Nanobody design against an alphaproteobacterial DUF952 domain-containing protein

Target sequence: MITKLIYKIFTHEEWKNFQRKNFFFNSLDAESGFVHLSTKKQVEGTIKKYFFDQSILVLVSFKLADLKKNLKWEISRDGNLFPHFYGTLDIKKVYNFKIIRQSL

Starting nanobody, numbered sequentially along the chain: EVKLVESGGGLVQPGGSLRLSCAASGSIFSFKVMGWYRQTPGKQRDLVADIQRAGSTEYGDSVKGRFTISRDNTKNTVYLQMNSLKPEDTAVYYCYGSLIPDLSYWGQGTQVTVSS

Backbone model:
């Protein structure tokens, strides 16, 4: 069966903190009241437009099934739905990760 | 409180020009993207233009070559120079700022009317 995945784009520092503390936060997610996540299709555009100033990113995946109980799909400014996780990401639920290096 | 305040709208003849400004004030996150959408009655908002903090731009197809977006990061202000205006450019223009694609802050809108 195909495993459905949901993604979080981490800065390098956020990834190091997540690994150290076993839980994740950043100021934007804290202010929003939920963790901002991405579908597979949304990742590339989000990195290009919003993470252009980062030389290293970590793309972390989670099984949709592990998150779905607290996941809401909410409309953004262009009418597309984005996954918002109303809970705390657990490092033990990480499915896979990929380091992305960018030329600045 | 984050506020976005548009200015520079108004009535102009076809072929004319307007310059819109939008200043962000209050507690702000130094927006990664600032820009403009426009809306005519009964239609969804359409992208006009936006600009990343580093200067990269995106334009809606109908305004390419006629509109120029720029920003002053020290003033948290975005500008839209609108040249060669057409009646179909008539709309309410909304400024926005964003740190991530799924969360945007919006201005109240400014009317632009292109009519003879």
């Amino acid at each position: 069966m195909i495993t459905k995945l949901i993604y979080k784009i981490f800065t390098h520092e956020e990834w190091k903190n997540f690994q150290r503390k076993n839980f994740f936060f950043n100021s934007l997610d804290a202010e929003s009241g939920f963790v901002h996540l991405s579908t597979k299709k949304q990742v590339e555009g989000t990195i290009k437009k919003y993470f252009f100033d980062q030389s290293i990113l970590v793309l972390v995946s989670f099984k949709l099934a592990d998150l779905k109980k607290n996941l809401k799909w909410e409309i953004s400014r262009d009418g597309n739905l984005f996954p918002h996780f109303y809970g705390t990401l657990d490092i033990k639920k990480v499915y896979n990760f990929k380091i992305i290096r960018q030329s600045l | 409180e984050v506020k976005l305040v548009e200015s520079g709208g108004g009535l102009v003849q076809p072929g004319g020009s307007l310059r819109l400004s939008c200043a962000a004030s209050g507690s702000i996150f130094s927006f990664k993207v600032m820009g403009w959408y426009r809306q005519t009655p009964g239609k969804q908002r359409d992208l006009v233009a936006d600009i990343q903090r580093a200067g990269s731009t995106e334009y809606g197809d109908s305004v390419k070559g006629r509109f120029t977006i720029s920003r002053d990061n020290t003033k948290n202000t975005v500008y839209l120079q609108m040249n060669s205006l057409k009646p179909e450019d008539t709309a309410v223009y909304y400024c926005y700022g964003s740190l991530i694609p799924d969360l945007s802050y919006w201005g109240q809108g400014t009317q632009v009317t292109v009519s003879s």

All structures and binding outcomes here are predictions from modelled interfaces, not measurements.

Variant 1. The starting design, the first template, received R53K in CDR2 and Y96W in CDR3. R53 had grazed target F52 and D53, and Y96 had rested against target R77. The pair was predicted to be severely damaging. No reliable complex emerged, so neither replacement could be singled out, though tryptophan may have been too bulky beside R77.

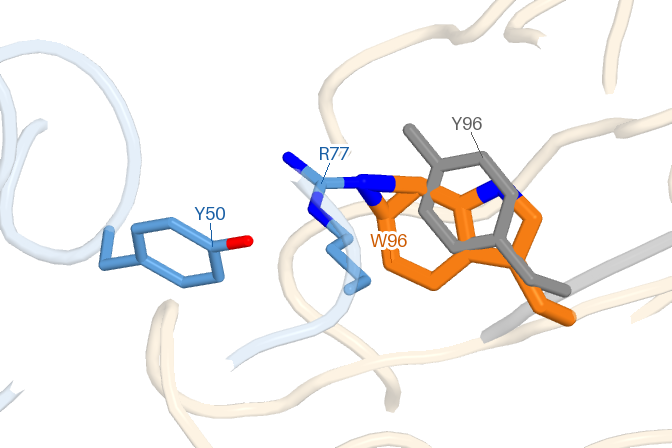
Y96W near target Y50 and R77, with the old side chain gray, the new one orange and target residues blue. Here and below, any dashes link polar atoms that lie close in one sampled model; the text counts only contacts that most of the models share.

Variant 2. D50K and E58D changed two CDR2 acids that each formed a salt bridge with target K49. The variant came out far behind in the prediction. Its placement was uncertain, plausibly because one replacement set a positive charge against the lysine while the other shortened the remaining acid.

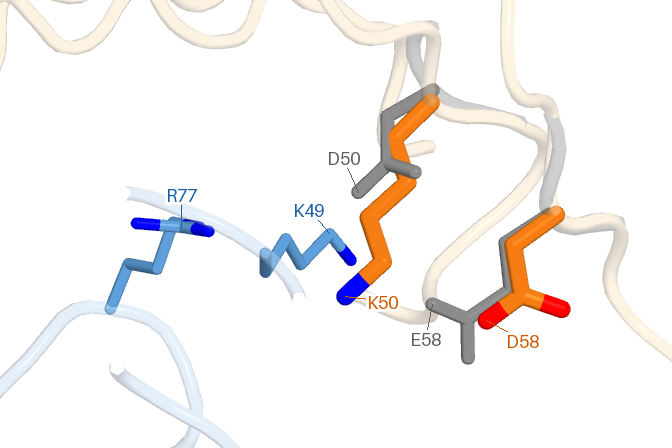
D50K and E58D, laid onto the template's pose, with target K49 and R77.

Variant 3. In CDR3, S98A removed a hydroxyl that hydrogen-bonded to target Y50 and R77, and I100V trimmed a side chain lying against target L28 and H36. This was predicted to bind better and became the template. V100 kept both contacts, while A98 only brushed its neighbours. The serine's hydrogen bonds seemed dispensable, but the contacts did not explain the gain.

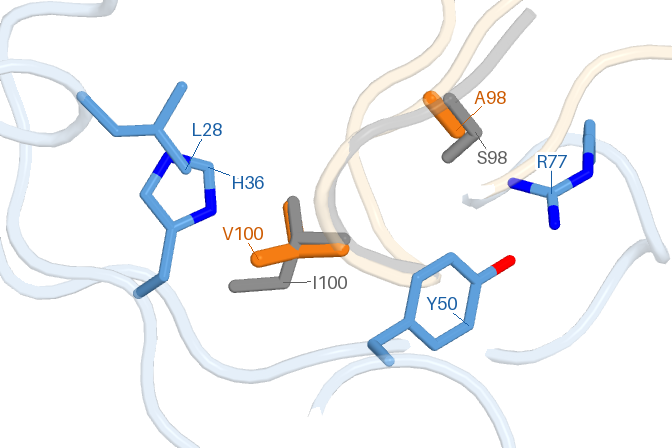
S98A and I100V with target L28, H36, Y50 and R77.

Variant 4. V33I added a methylene to a CDR1 residue nestled against target K49 and Y50. Predicted binding was much worse. Isoleucine touched the same residues, so no lost contact accounted for the drop; the space may simply have fitted valine more closely.

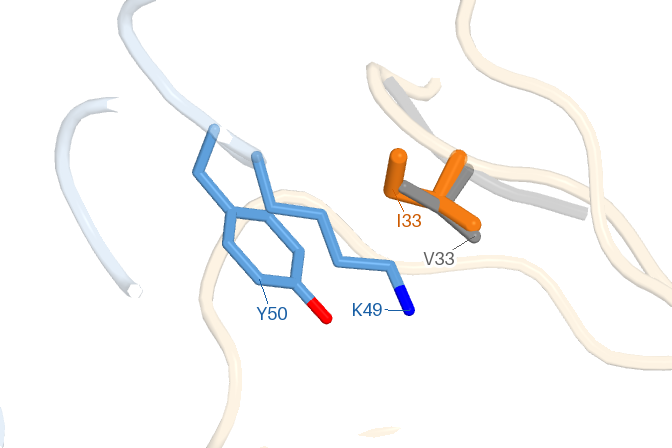
V33I beside target K49 and Y50.

Variant 5. V33I was combined with F29R, which replaced a CDR1 ring lying on target L28 and E31. The combination fell far behind the template in the prediction. R29 found no stable partner, and binder Q52 lost its hydrogen bond to the backbone of target K48. Since V33I alone had been very costly, this said little about arginine.

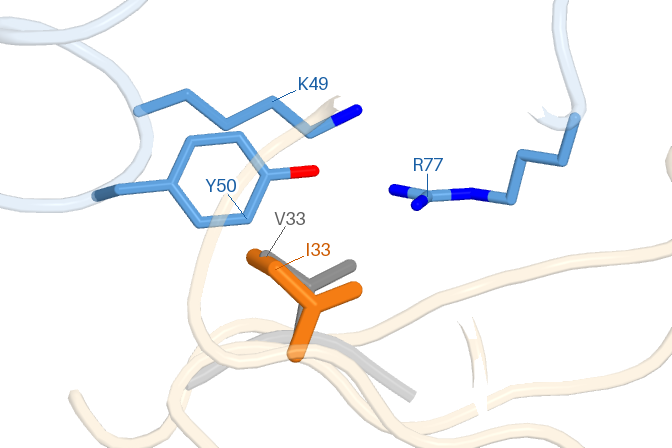
V33I with target K49, Y50 and R77.

Variant 6. L99I and P101Y altered CDR3, where L99 touched target L28. P101 sat among target T46, Y50 and F82, its backbone hydrogen-bonded to target R77. The replacements were predicted to be highly damaging. The model gave no dependable binding mode. Tyrosine may have overfilled the proline's niche or changed the loop's shape, though L99I could have contributed.

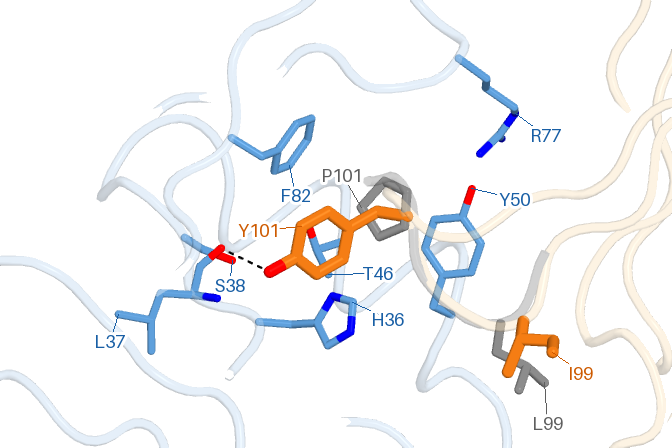
P101Y and L99I with target residues including H36, T46, Y50, R77 and F82.

Variant 7. F29H and L99F changed two residues bordering target L28, with F29 also reaching target E31. They were predicted to be tolerated, with about the same binding, and the template stayed. H29 made no lasting contact, and F99 only skimmed target L28 and Y50. Neither original side chain appeared essential.

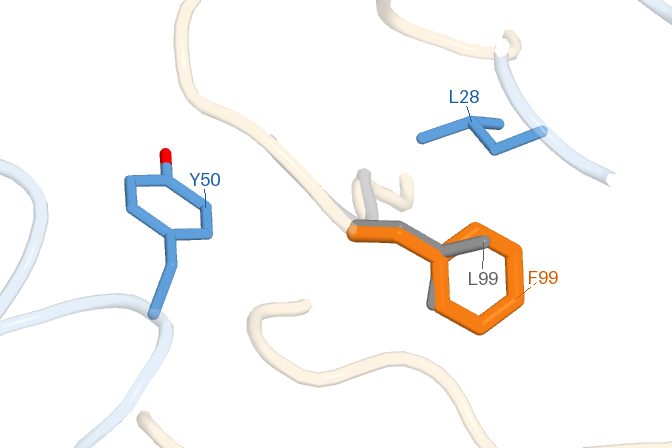
L99F near target L28 and Y50.

Variant 8. S104D put an acid in place of a CDR3 serine that hydrogen-bonded to target R77. The prediction was essentially unchanged, and the replacement was not kept. D104 formed a salt bridge with R77, and binder Y105 gained a hydrogen bond to target E31. However, binder F29 lost contact with E31 and P101 lost its backbone bond to R77, so gains and losses may have cancelled.

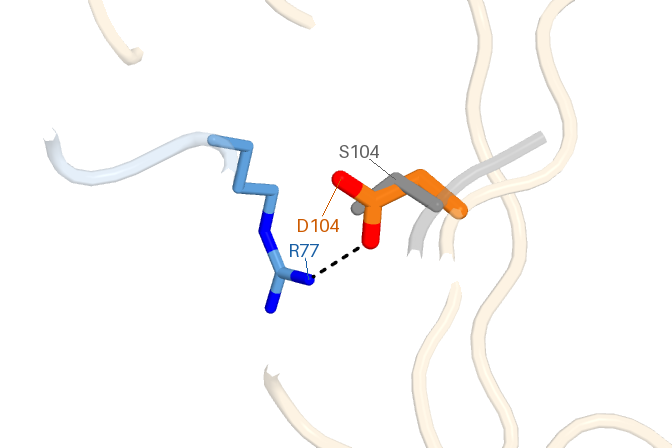
S104D beside target R77.

Variant 9. F29P replaced the CDR1 ring on target L28 and E31, while L103G removed a CDR3 side chain resting on target H36. The variant was predicted to bind far worse. No convincing complex formed. Proline restricts a backbone and glycine loosens it, so either loop could have lost its shape, besides losing nonpolar contact.

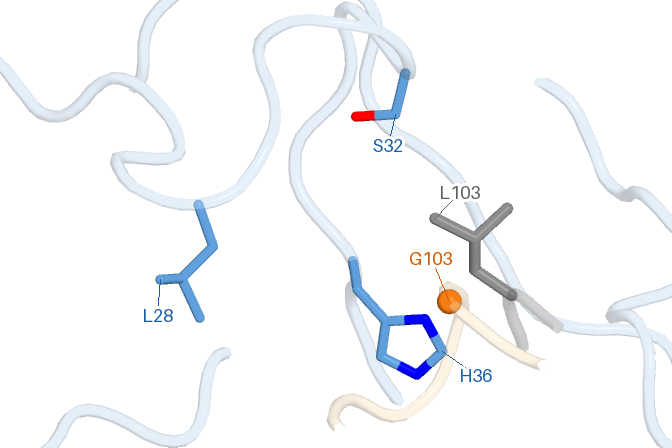
L103G near target L28, S32 and H36.

Variant 10. A54R enlarged a CDR2 residue touching target F52, and Y96R replaced a tyrosine that lay against and hydrogen-bonded to target R77. Together they were predicted to do heavy damage. R54 still touched F52, and R96 bonded to target Y50, but binder Q52 lost its hold on F52 and the backbone of target K48 and K49. That loss, or repulsion between R96 and the adjacent R77, may have been responsible.

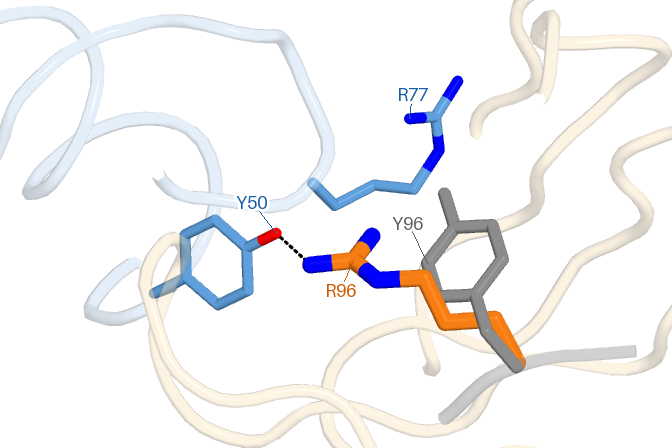
Y96R with target Y50 and R77.

Variant 11. L99H changed the CDR3 contact with target L28. It came with D102L, which removed an acid that hydrogen-bonded to target H36 and H84 and lay against target F82. In the prediction, this variant trailed by a wide margin. It had no trustworthy pose. Leucine cannot accept hydrogen bonds from histidines, a likely cause, although the two replacements were not separated here.

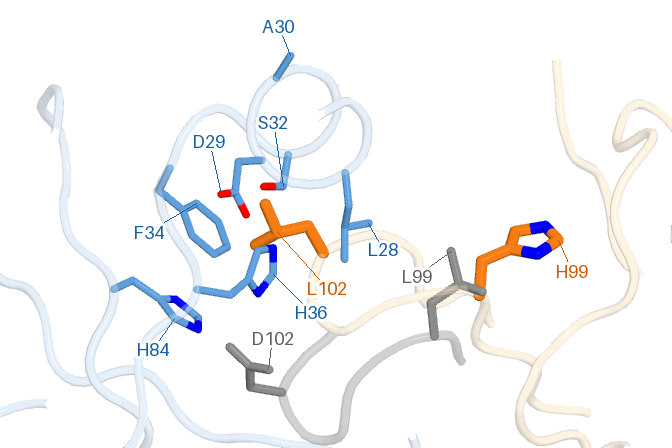
D102L and L99H, laid onto the template's pose, with target residues including L28, H36 and H84.

Variant 12. I28E changed a CDR1 residue at the edge of target E31, and E58Y removed a salt bridge to target K49. Binding was predicted to be much worse. Neither new side chain engaged the target consistently, and binder Q52 lost its backbone bonds and its contact with target F52. New contacts from binder Y37, L103 and Y105 apparently could not offset the weakened grip around K49. An acid near E31 may also have been unfavourable.

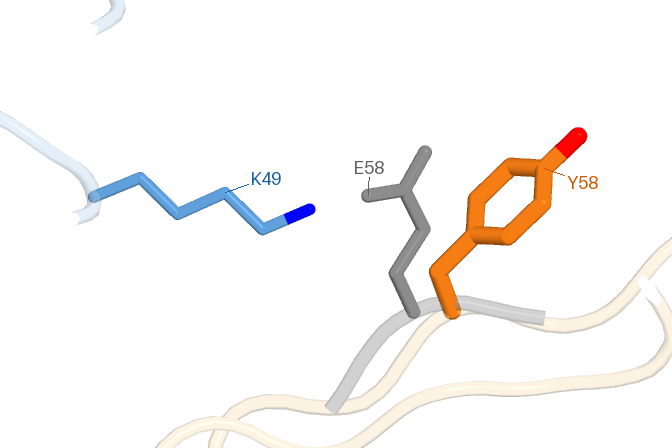
E58Y near target K49.

Variant 13. F29R was paired with L99Y, changing the CDR1 contact with target L28 and E31 and the CDR3 contact with L28. The pair came out ahead in the prediction and was adopted as the template. Y99 lay against L28, while R29 lightly touched target S27 and L28. A broader ring over the leucine or a positive charge near E31 may have helped, but neither was tested alone.

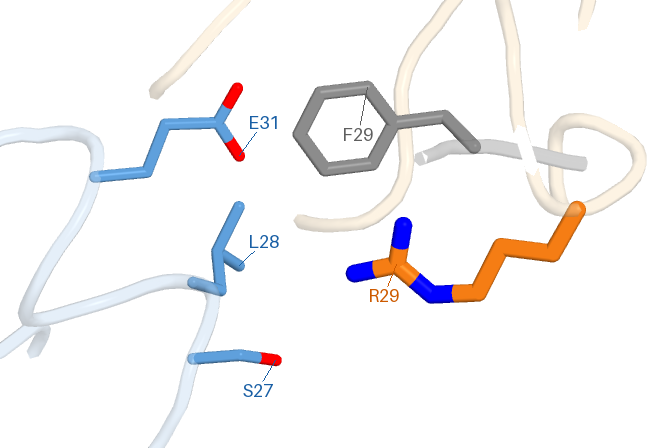
F29R with target S27, L28 and E31.

Variant 14. D102S shortened and neutralised the CDR3 acid bonded to target H36 and H84 and touching target F82. This single replacement was predicted to be strongly damaging. Serine held on to H84 but no longer reached H36 or F82, and binder V100 slipped off target L28. Despite new hydrogen bonds to target R77 from binder Y37 and P101, the site seemed to need a carboxylate spanning both histidines.

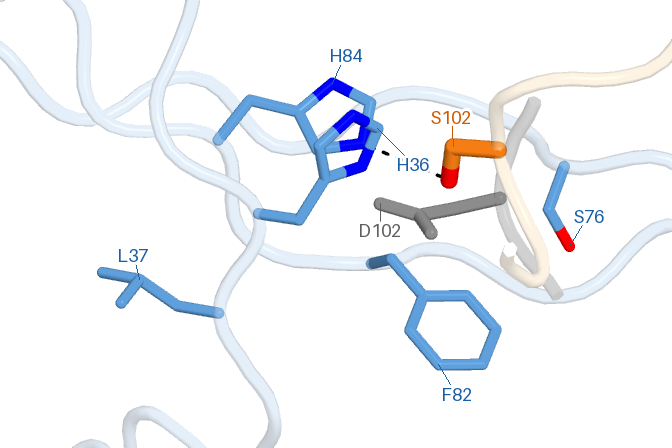
D102S with target H36, L37, S76, F82 and H84.

Variant 15. V33E put a charge at the CDR1 position against target K49 and Y50, and A54I enlarged the CDR2 contact with target F52. The variant was predicted to bind worse. E33 formed salt bridges with target K49 and R77 and a hydrogen bond with Y50, while I54 stayed on F52. However, binder D50 lost its bridge to K49, and Q52 lost its bonds to the target backbone. The new pairings may have displaced better ones.

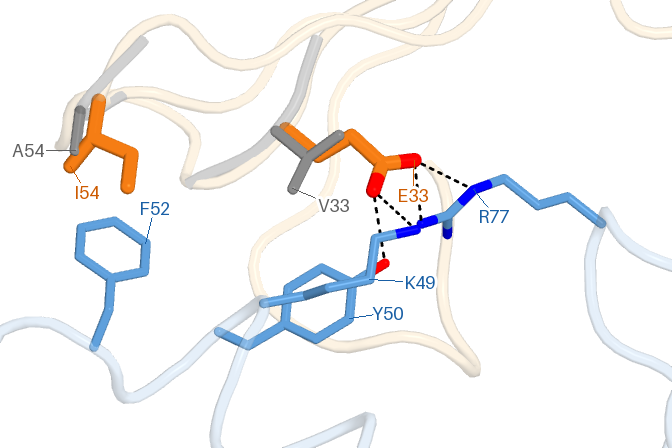
V33E and A54I with target K49, Y50, F52 and R77.

Variant 16. V33S and Y99E introduced polar side chains where valine had met target K49 and Y50 and tyrosine had covered target L28. The prediction put this variant far behind. Its position on the target was unresolved. Both replacements gave up nonpolar surface, a plausible reason that could not be assigned to either alone.

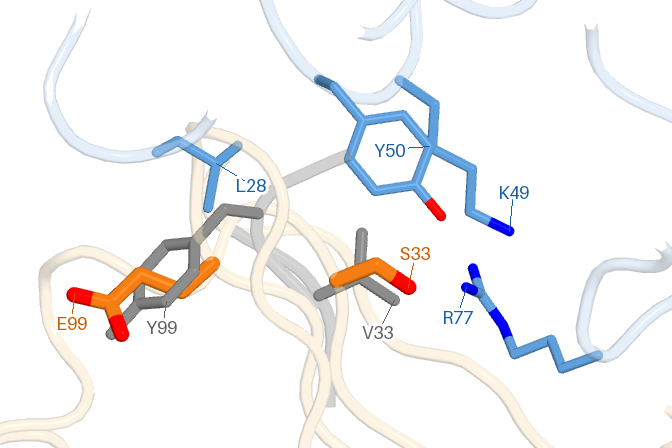
V33S and Y99E, laid onto the template's pose, with target L28, K49, Y50 and R77.

Variant 17. D102L, now by itself, replaced the CDR3 acid that linked target H36 and H84. It was predicted to be severely damaging. No credible complex remained, so this replacement could have sufficed to explain variant 11. Leucine is close to aspartate in shape, which suggested that filling the space could not substitute for polar bonding.

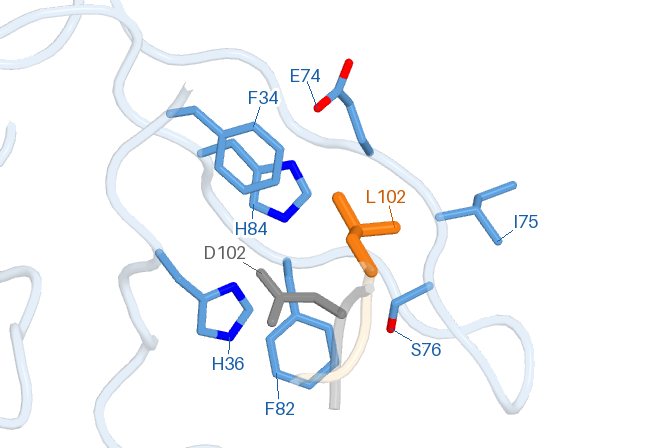
D102L with target residues including H36, S76, F82 and H84.

Variant 18. V100L lengthened the CDR3 side chain lying against target L28 and H36. It was predicted to be advantageous and was kept. L100 retained H36 and traded L28 for target F51, while binder R29 and L103 settled against L28. Leucine's more distant branch probably reached a nonpolar surface that valine had missed.

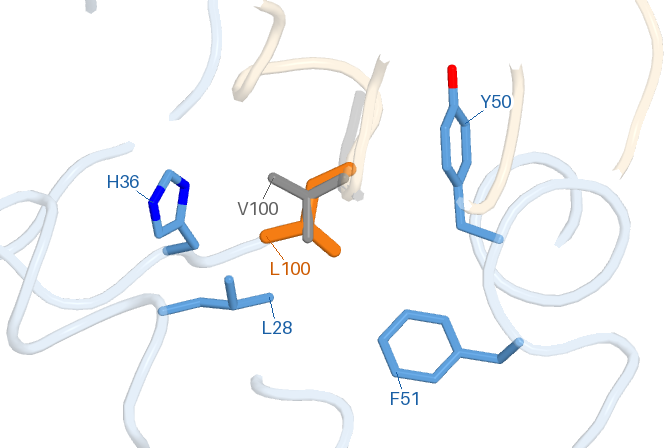
V100L with target L28, H36, Y50 and F51.

Variant 18 was the best design overall, carrying F29R, S98A, L99Y and I100L relative to the start. It was predicted to bind far better than the starting nanobody, with a confidently modelled interface in which R29 also hydrogen-bonded to target S27 and formed a salt bridge with target E31.

Final sequence: EVKLVESGGGLVQPGGSLRLSCAASGSIRSFKVMGWYRQTPGKQRDLVADIQRAGSTEYGDSVKGRFTISRDNTKNTVYLQMNSLKPEDTAVYYCYGAYLPDLSYWGQGTQVTVSS

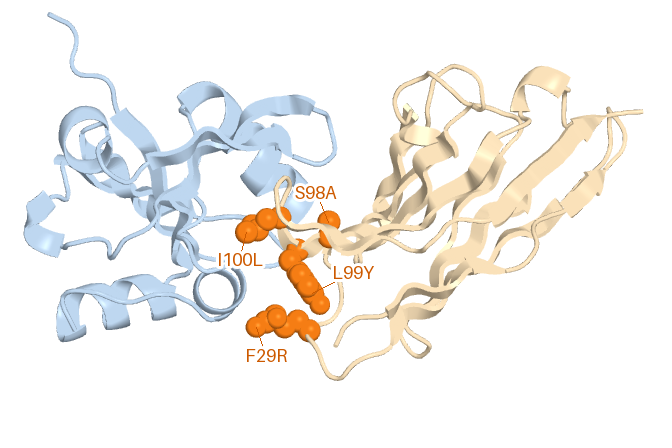
The final complex, with the target pale blue, the binder pale orange and side chains that differ from the start as orange spheres.

The predictions favoured a binder that preserved two polar anchors. One was aspartate at binder position 102, between target H36 and H84, where serine and leucine were each very costly. The other, supported only by paired replacements, was binder D50 and E58 around target K49, with binder Q52 bonding to the nearby target backbone. Close-fitting nonpolar residues accompanied them: valine at binder position 33 against target K49 and Y50, proline at 101 among target T46, Y50 and F82, and leucine at 100 reaching target F51.

The surface around target L28 and E31 allowed more variety, and binder R29 and Y99 were favoured there as a pair. Target R77 was flanked by binder Y37, Y96 and W106, and adding a salt bridge to it brought no predicted gain. The predictions argued against enlarging binder V33, removing the anchoring acids, or adding charged contacts at the expense of existing ones. Less directly, they also discouraged bulk at binder position 101, replacing Y96, and pairing proline at 29 with glycine at 103.